# Minibinder variants against a putative GNAT acetyltransferase

The surface covered by the binder ran from a helix bearing an arginine, across strands with acidic and leucine side chains, to loops carrying basic residues and a phenylalanine. It belonged to a putative GNAT-family acetyltransferase from Hyphomicrobiales. All structures and binding effects described here were computed rather than measured.

Target sequence: MIIRDATRDDASAACAVLRASIIELCEADHRGHPDILGRWLANKTPEIVASWADGQRRSLLVAVEEGTILAVGGLAHPGEITANYVSPQARFRGVSSAMVAVLEQRAAALGAREIELLSTETAHRFYLARGYLDVGPPTGKFGTAASYPMRKILAAP

Starting minibinder, 87 residues: KEKIFRKYVLEGQYFFAQFDSEEFLEAFEKMRNDPEFLRMVAEFKAAVGAEAVSDISKIEKRRLEDLMEEFFRKNYGSDGASFTLVN

Predicted complex (target, then binder):
Amino acid sequence: MIIRDATRDDASAACAVLRASIIELCEADHRGHPDILGRWLANKTPEIVASWADGQRRSLLVAVEEGTILAVGGLAHPGEITANYVSPQARFRGVSSAMVAVLEQRAAALGAREIELLSTETAHRFYLARGYLDVGPPTGKFGTAASYPMRKILAAP
Amino acid sequence: KEKIFRKYVLEGQYFFAQFDSEEFLEAFEKMRNDPEFLRMVAEFKAAVGAEAVSDISKIEKRRLEDLMEEFFRKNYGSDGASFTLVN
């Protein structure tokens, strides 16, 4: 398994992983509510995902094994994790932990002294276990899933 | 009472708006072209270093949502509109 920058050629497969992960693995967040799920998936299209791969202010990463995308990670420069989604078929293999480690290393290389993110309910315990701390109450907009604002201080390189 | 739901785009960024009534929907349609609203968006982009709203981060989207709702509340009504930037 390798974790690398996504290219535009990865966009369709990465998009499929994002959508599958949200639908199948984030039940605690959307609970099958069509409006919550529909809003979350509205910008998960191959064309929009391709645009994320070319961002100057962001990095889009894929975890790949034998030509298969196992996970998609996102970083808004220098230090905001914007995505960490694993394929339902690649669960419980340490893929999400490996992706977070790479995203943290990338942020440090870009000069970040800390990482911040808005966690899903599904991932909240995962980030707590990796040294992230809550920095406020969970927040939700009407008709959306709640978000958990979290931060972690990065060790100096 | 049923809420009114609409989908919009602002500088490449999809967002959803929910209104308590048609009165607030009509007020938001005026807000979209209000020079003061457009100035607030431009100032937000400058503060975060983004060239377009579609390029802002997930945390920055939360901040912009709050600014849009505050602008609406102050200038066009009370709490009759809610905005959610997709992502």

Each trial mutated the binder and was compared with the parent, meaning the best design up to that point.

## 1. R62->N

Binder R62, in helix 3, lay against target L118 and hydrogen-bonded to target S147. The predicted effect of asparagine was strongly negative. The variant could not be placed reliably on the target, so its contacts were unknown. Asparagine is much shorter than arginine and probably could not reach both partners.

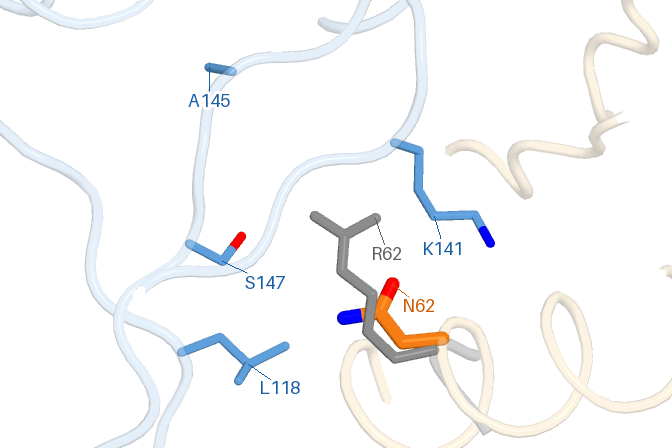
R62->N is laid onto the parent's pose, with the old side chain gray, the new one orange, and target L118, K141, A145 and S147 blue. The close-ups each come from a single predicted structure, whose polar contacts are dashed; the description keeps to bonds found in a majority of the models.

## 2. G49->Y

The backbone of binder G49, in the loop after helix 2, hydrogen-bonded to target R57. With tyrosine there, the design came out far behind in the prediction, and no dependable complex emerged. Glycine allows backbone angles that other residues resist, so tyrosine may have distorted the turn or crowded the arginine.

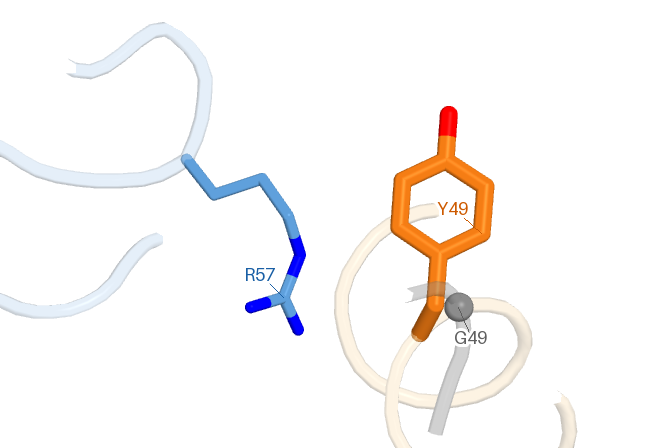
G49->Y is overlaid on the parent's pose beside target R57.

## 3. S57->Y

Binder S57, just before helix 3, formed a hydrogen bond with target E80. The tyrosine variant was much less likely to bind, by the model, and its position was uncertain. Although tyrosine retains a hydroxyl, its ring carries that group much farther out, probably beyond the spot where serine met the carboxylate.

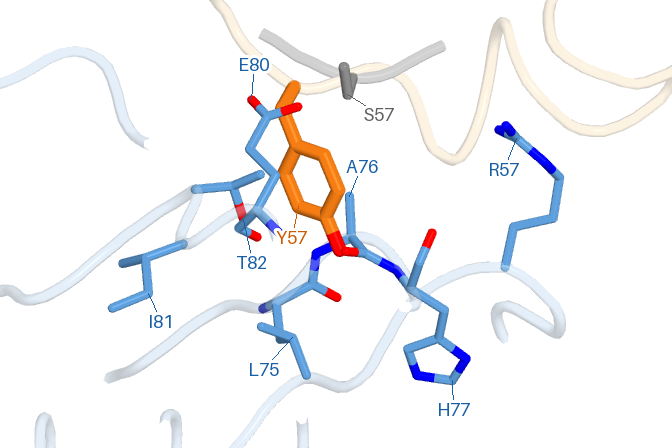
S57->Y is set on the parent's pose near target R57, A76, E80 and T82.

## 4. Y14->K/E60->Q

Binder Y14, in strand 2, grazed target A42 and I48, while binder E60, in helix 3, formed a salt bridge with target R57. The pair was predicted to be strongly deleterious and gave no trustworthy binding geometry. Neutral glutamine cannot keep a salt bridge, which offered one explanation, but the new lysine could also have contributed.

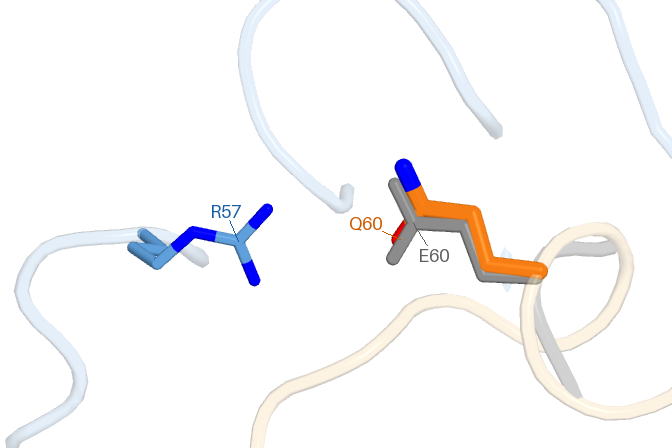
E60->Q is shown on the parent's pose with target R57.

## 5. I59->M/E65->P

Both mutations fell in helix 3. Binder I59 nestled among target E80, E116, L117 and L118, with its backbone hydrogen-bonded to E80, and binder E65 rested against target K141. The combination was expected to hurt severely, and the new interface remained unresolved. Proline may have disrupted the helix, or flexible methionine may have fitted less snugly than isoleucine.

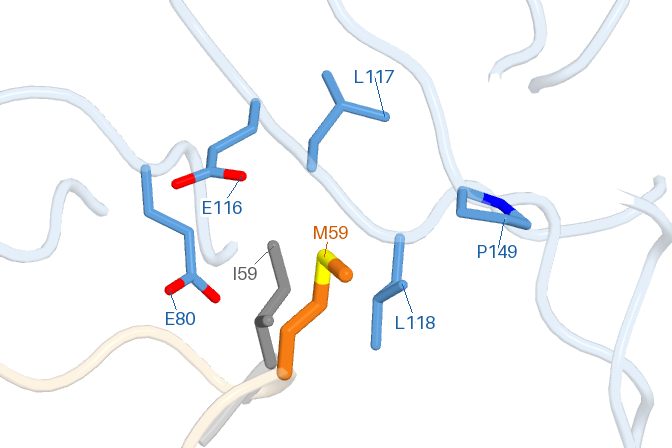
I59->M is superposed on the parent's pose among target E80, E116, L117 and L118.

## 6. S54->G

Binder S54, a loop residue, made only marginal contact with target R58. Glycine put the design far behind in the prediction, without a reliable placement. So light a contact did not explain the result, although added flexibility in the loop was a possible cause.

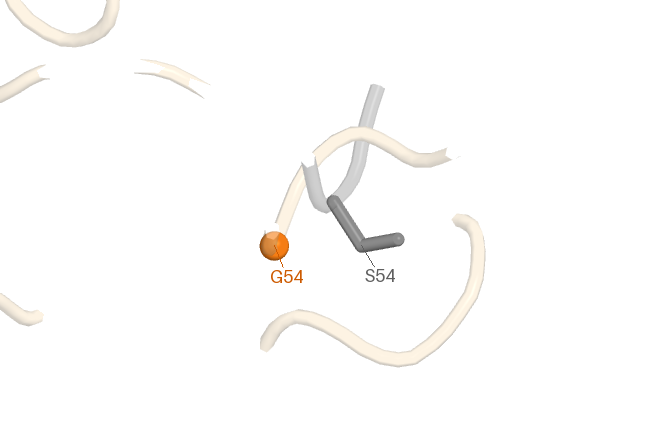
S54->G is shown with no target residue close enough to be drawn.

## 7. A50->Q

Binder A50 sat in a loop and just brushed target R57. Glutamine had a negative predicted effect, and the model did not settle on a bound arrangement. The contacts gave no clear reason; the longer side chain may have lacked room.

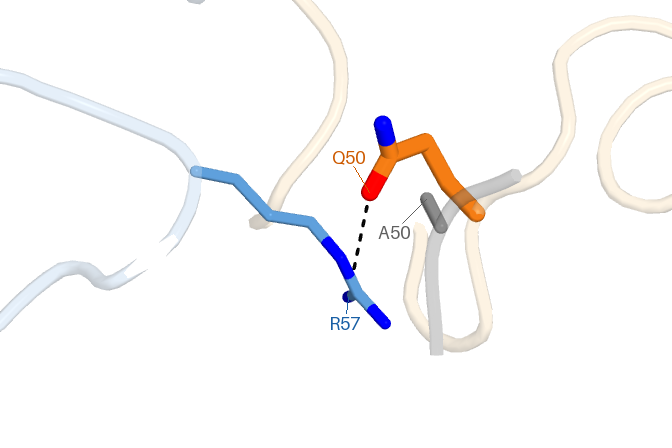
A50->Q appears beside target R57.

## 8. K58->I

Binder K58, in helix 3, leaned on target L118 and hydrogen-bonded to the backbone of target T82, while its own backbone bonded to target E80. By the model, isoleucine made the design less likely to bind. Its contacts could not be assigned, but a branched hydrocarbon would presumably have lost the bond to T82, having neither lysine's reach nor its amine.

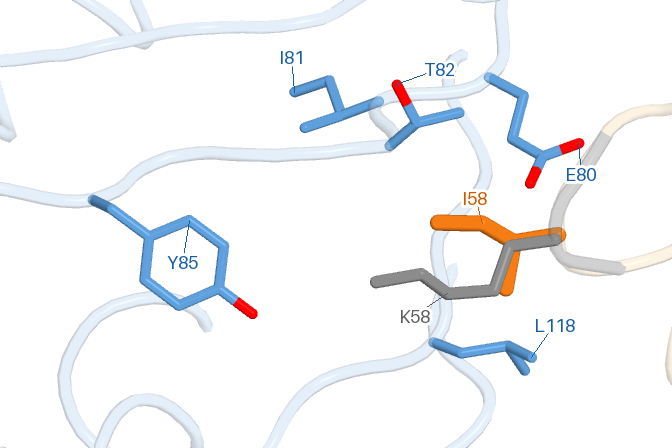
K58->I is laid onto the parent's pose near target E80, T82 and L118.

## 9. I59->V/E69->Y

In helix 3, binder I59 contacted target E80 and E116 through L118, and binder E69 formed a salt bridge with target K141. Together, the mutations were predicted to be highly deleterious, with no credible docked structure. Valine may have left a gap against the strands, and tyrosine lacked the charge to pair with lysine. Their shares could not be separated.

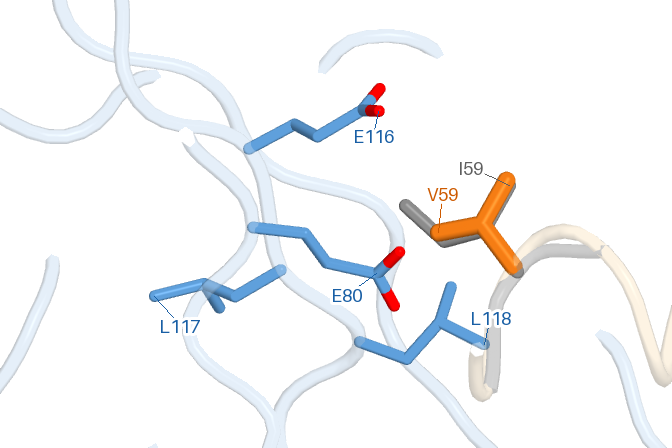
I59->V is shown among target E80, E116, L117 and L118.

## 10. V86->W

Near the binder's C-terminus, V86 rested on target N43. Tryptophan was expected to hurt greatly, and it left the binder's position in doubt. Its large indole ring may not have fitted beside the neighboring target helix.

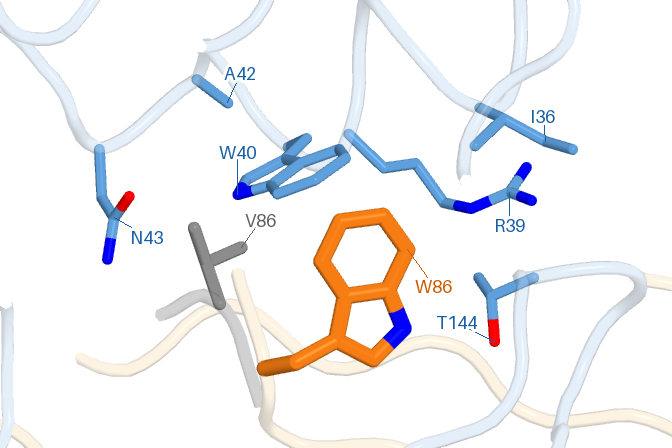
V86->W appears with target R39, W40, A42 and N43.

## 11. Q18->R/I59->M

Binder Q18, in strand 2, lay against target F142, and binder I59 occupied its site by target E80 and L118. This variant came out behind in the prediction and yielded no reliable contacts. Methionine had also appeared in trial 5, which cast suspicion on it, but it was never tested alone. The arginine might also have been repelled by nearby basic target residues.

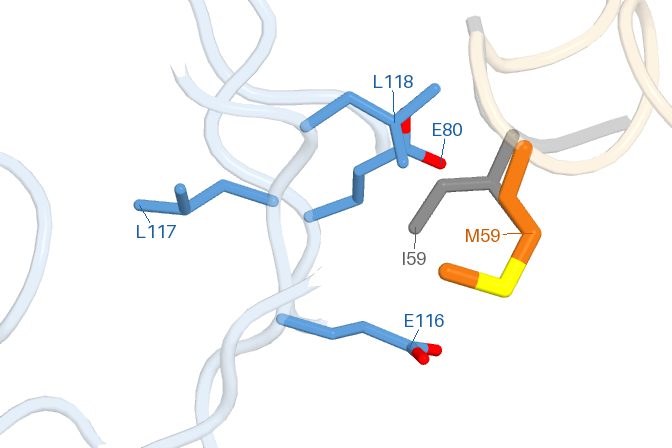
I59->M is overlaid on the parent's pose with target E80, E116, L117 and L118.

## 12. F5->E

Binder F5, in strand 1, packed against target R39. The predicted effect of glutamate was positive, and this variant replaced the starting design as the parent. E5 formed a salt bridge with R39, suggesting that a complementary charge suited this arginine better than an aromatic ring did.

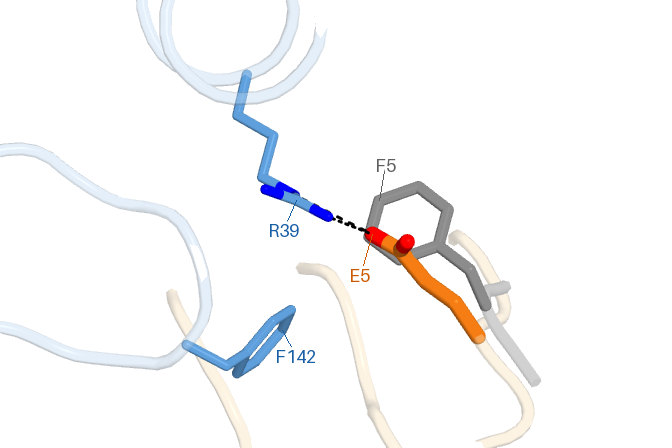
F5->E is shown with target R39 and F142.

## 13. D55->K/S82->W

In the parent, the loop backbone at binder D55 hydrogen-bonded to target R57 and R58, and binder S82, in strand 3, touched target F142. The double mutant was far less likely to bind, by the model, and could not be positioned with confidence. Lysine may have been repelled by the two arginines, while tryptophan may have overfilled the space beside F142.

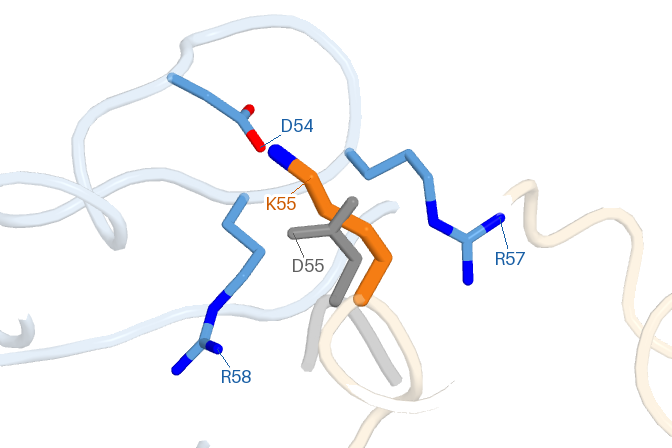
D55->K appears near target D54, R57 and R58.

## 14. I56->L/T84->M

Binder I56, in a loop, skimmed target R57 and R58, while binder T84, in strand 3, lay against target K141 and F142. The pair came out far ahead in the prediction, and both mutations joined E5 in the parent.

L56 still made only glancing contact, whereas M84 packed against target R39 and F142. Elsewhere, the backbone of binder F83 gained a hydrogen bond to target K141, and binder D66 lost its salt bridge to that lysine. The longer methionine may have seated strand 3 better, but leucine could also have helped by adjusting the loop; neither was tested alone.

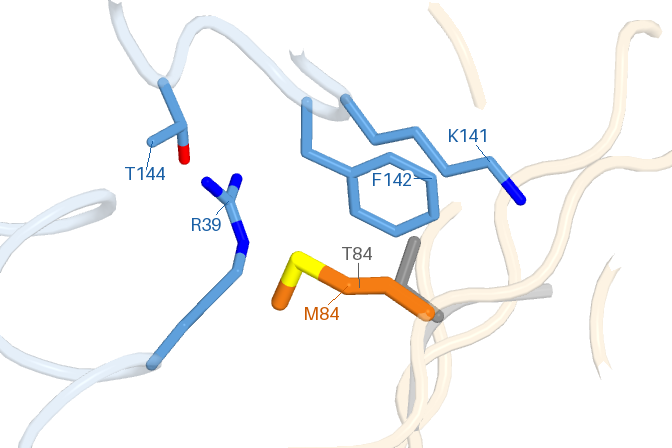
T84->M is shown among target R39, K141, F142 and T144.

## 15. Y14->I

In this parent, binder Y14 reached from strand 2 to target A42, N43 and I48. Isoleucine was predicted to be beneficial and was carried forward. I14 kept the contacts with A42 and N43 but lost the one with I48, so the contacts alone did not explain the gain. A beta-branched side chain may have steadied the strand or fitted more compactly.

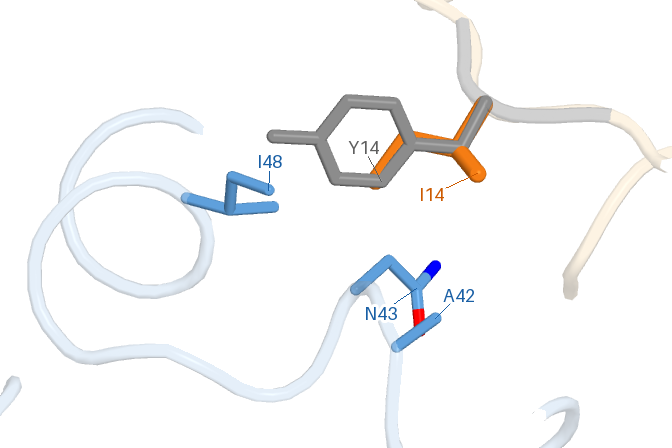
Y14->I appears beside target A42, N43 and I48.

## 16. E5->D/F16->W

Binder E5 both packed against target R39 and formed a salt bridge with it. Binder F16, in strand 2, contacted target R39, A42 and F142. The predicted effect of the pair was negative, so the parent was retained.

D5 kept the salt bridge but lost the packing, and W16 kept R39 and F142 but lost A42. Binder S82 gained contact with target F142. The shorter acid, the larger ring or both may have loosened the fit along the target helix.

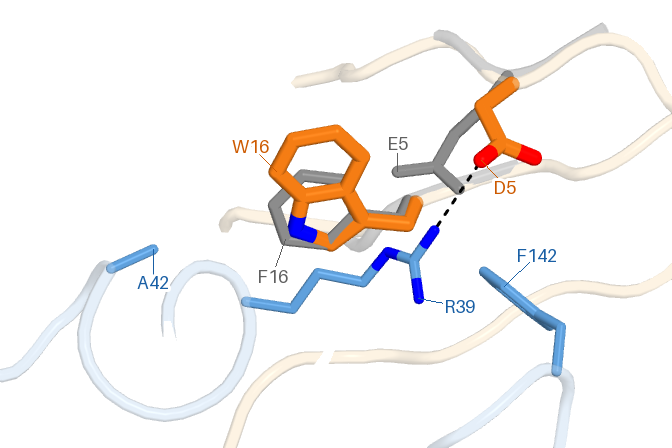
E5->D/F16->W is shown with target R39, A42 and F142.

## The resulting design

The best design was the variant from trial 15, carrying F5->E/Y14->I/I56->L/T84->M. It came out far ahead of the start in the prediction, and its interface was modelled with confidence.

Final sequence: KEKIERKYVLEGQIFFAQFDSEEFLEAFEKMRNDPEFLRMVAEFKAAVGAEAVSDLSKIEKRRLEDLMEEFFRKNYGSDGASFMLVN

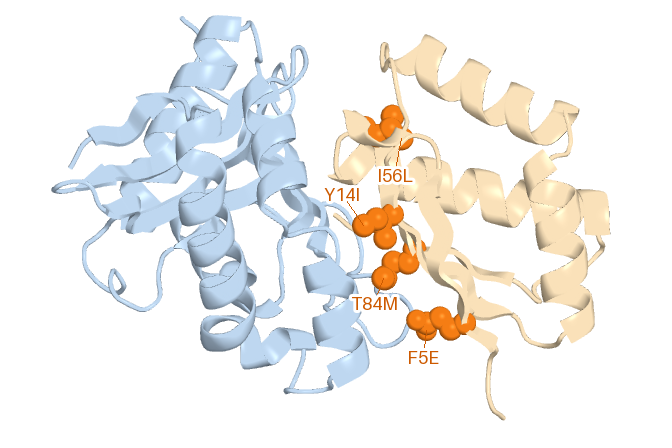
The whole final complex is shown with the target pale blue, the binder pale orange and the side chains that differ from the start as orange spheres.

## What the predictions favored

Around target R39, A42, N43 and F142, the predictions favored an acid beside moderately sized hydrophobic groups. Binder E5 paired with R39, while I14, F16, M84 and V86 supplied packing and Q18 lay against F142. The support for M84 came jointly with L56.

At target E80 and L118, the preferred binder kept a small hydroxyl at S57, long basic side chains at K58 and R62, and a branched hydrophobe at I59. The target's basic residues were met by acids: binder D55 paired with target R58, E60 with target R57, and E65 and E69 with target K141. Backbone hydrogen bonds also held those two arginines, through a binder loop that fared best with G49, A50 and S54 unchanged.

The predictions argued against large aromatics at binder positions 49, 57 and 86, glutamine at 50, glycine at 54, and shorter, uncharged replacements at 58 and 62. Removing the acids, replacing I59, putting proline in helix 3, or adding tryptophan at 16 or 82 also looked unfavorable, although that evidence came only from paired mutations.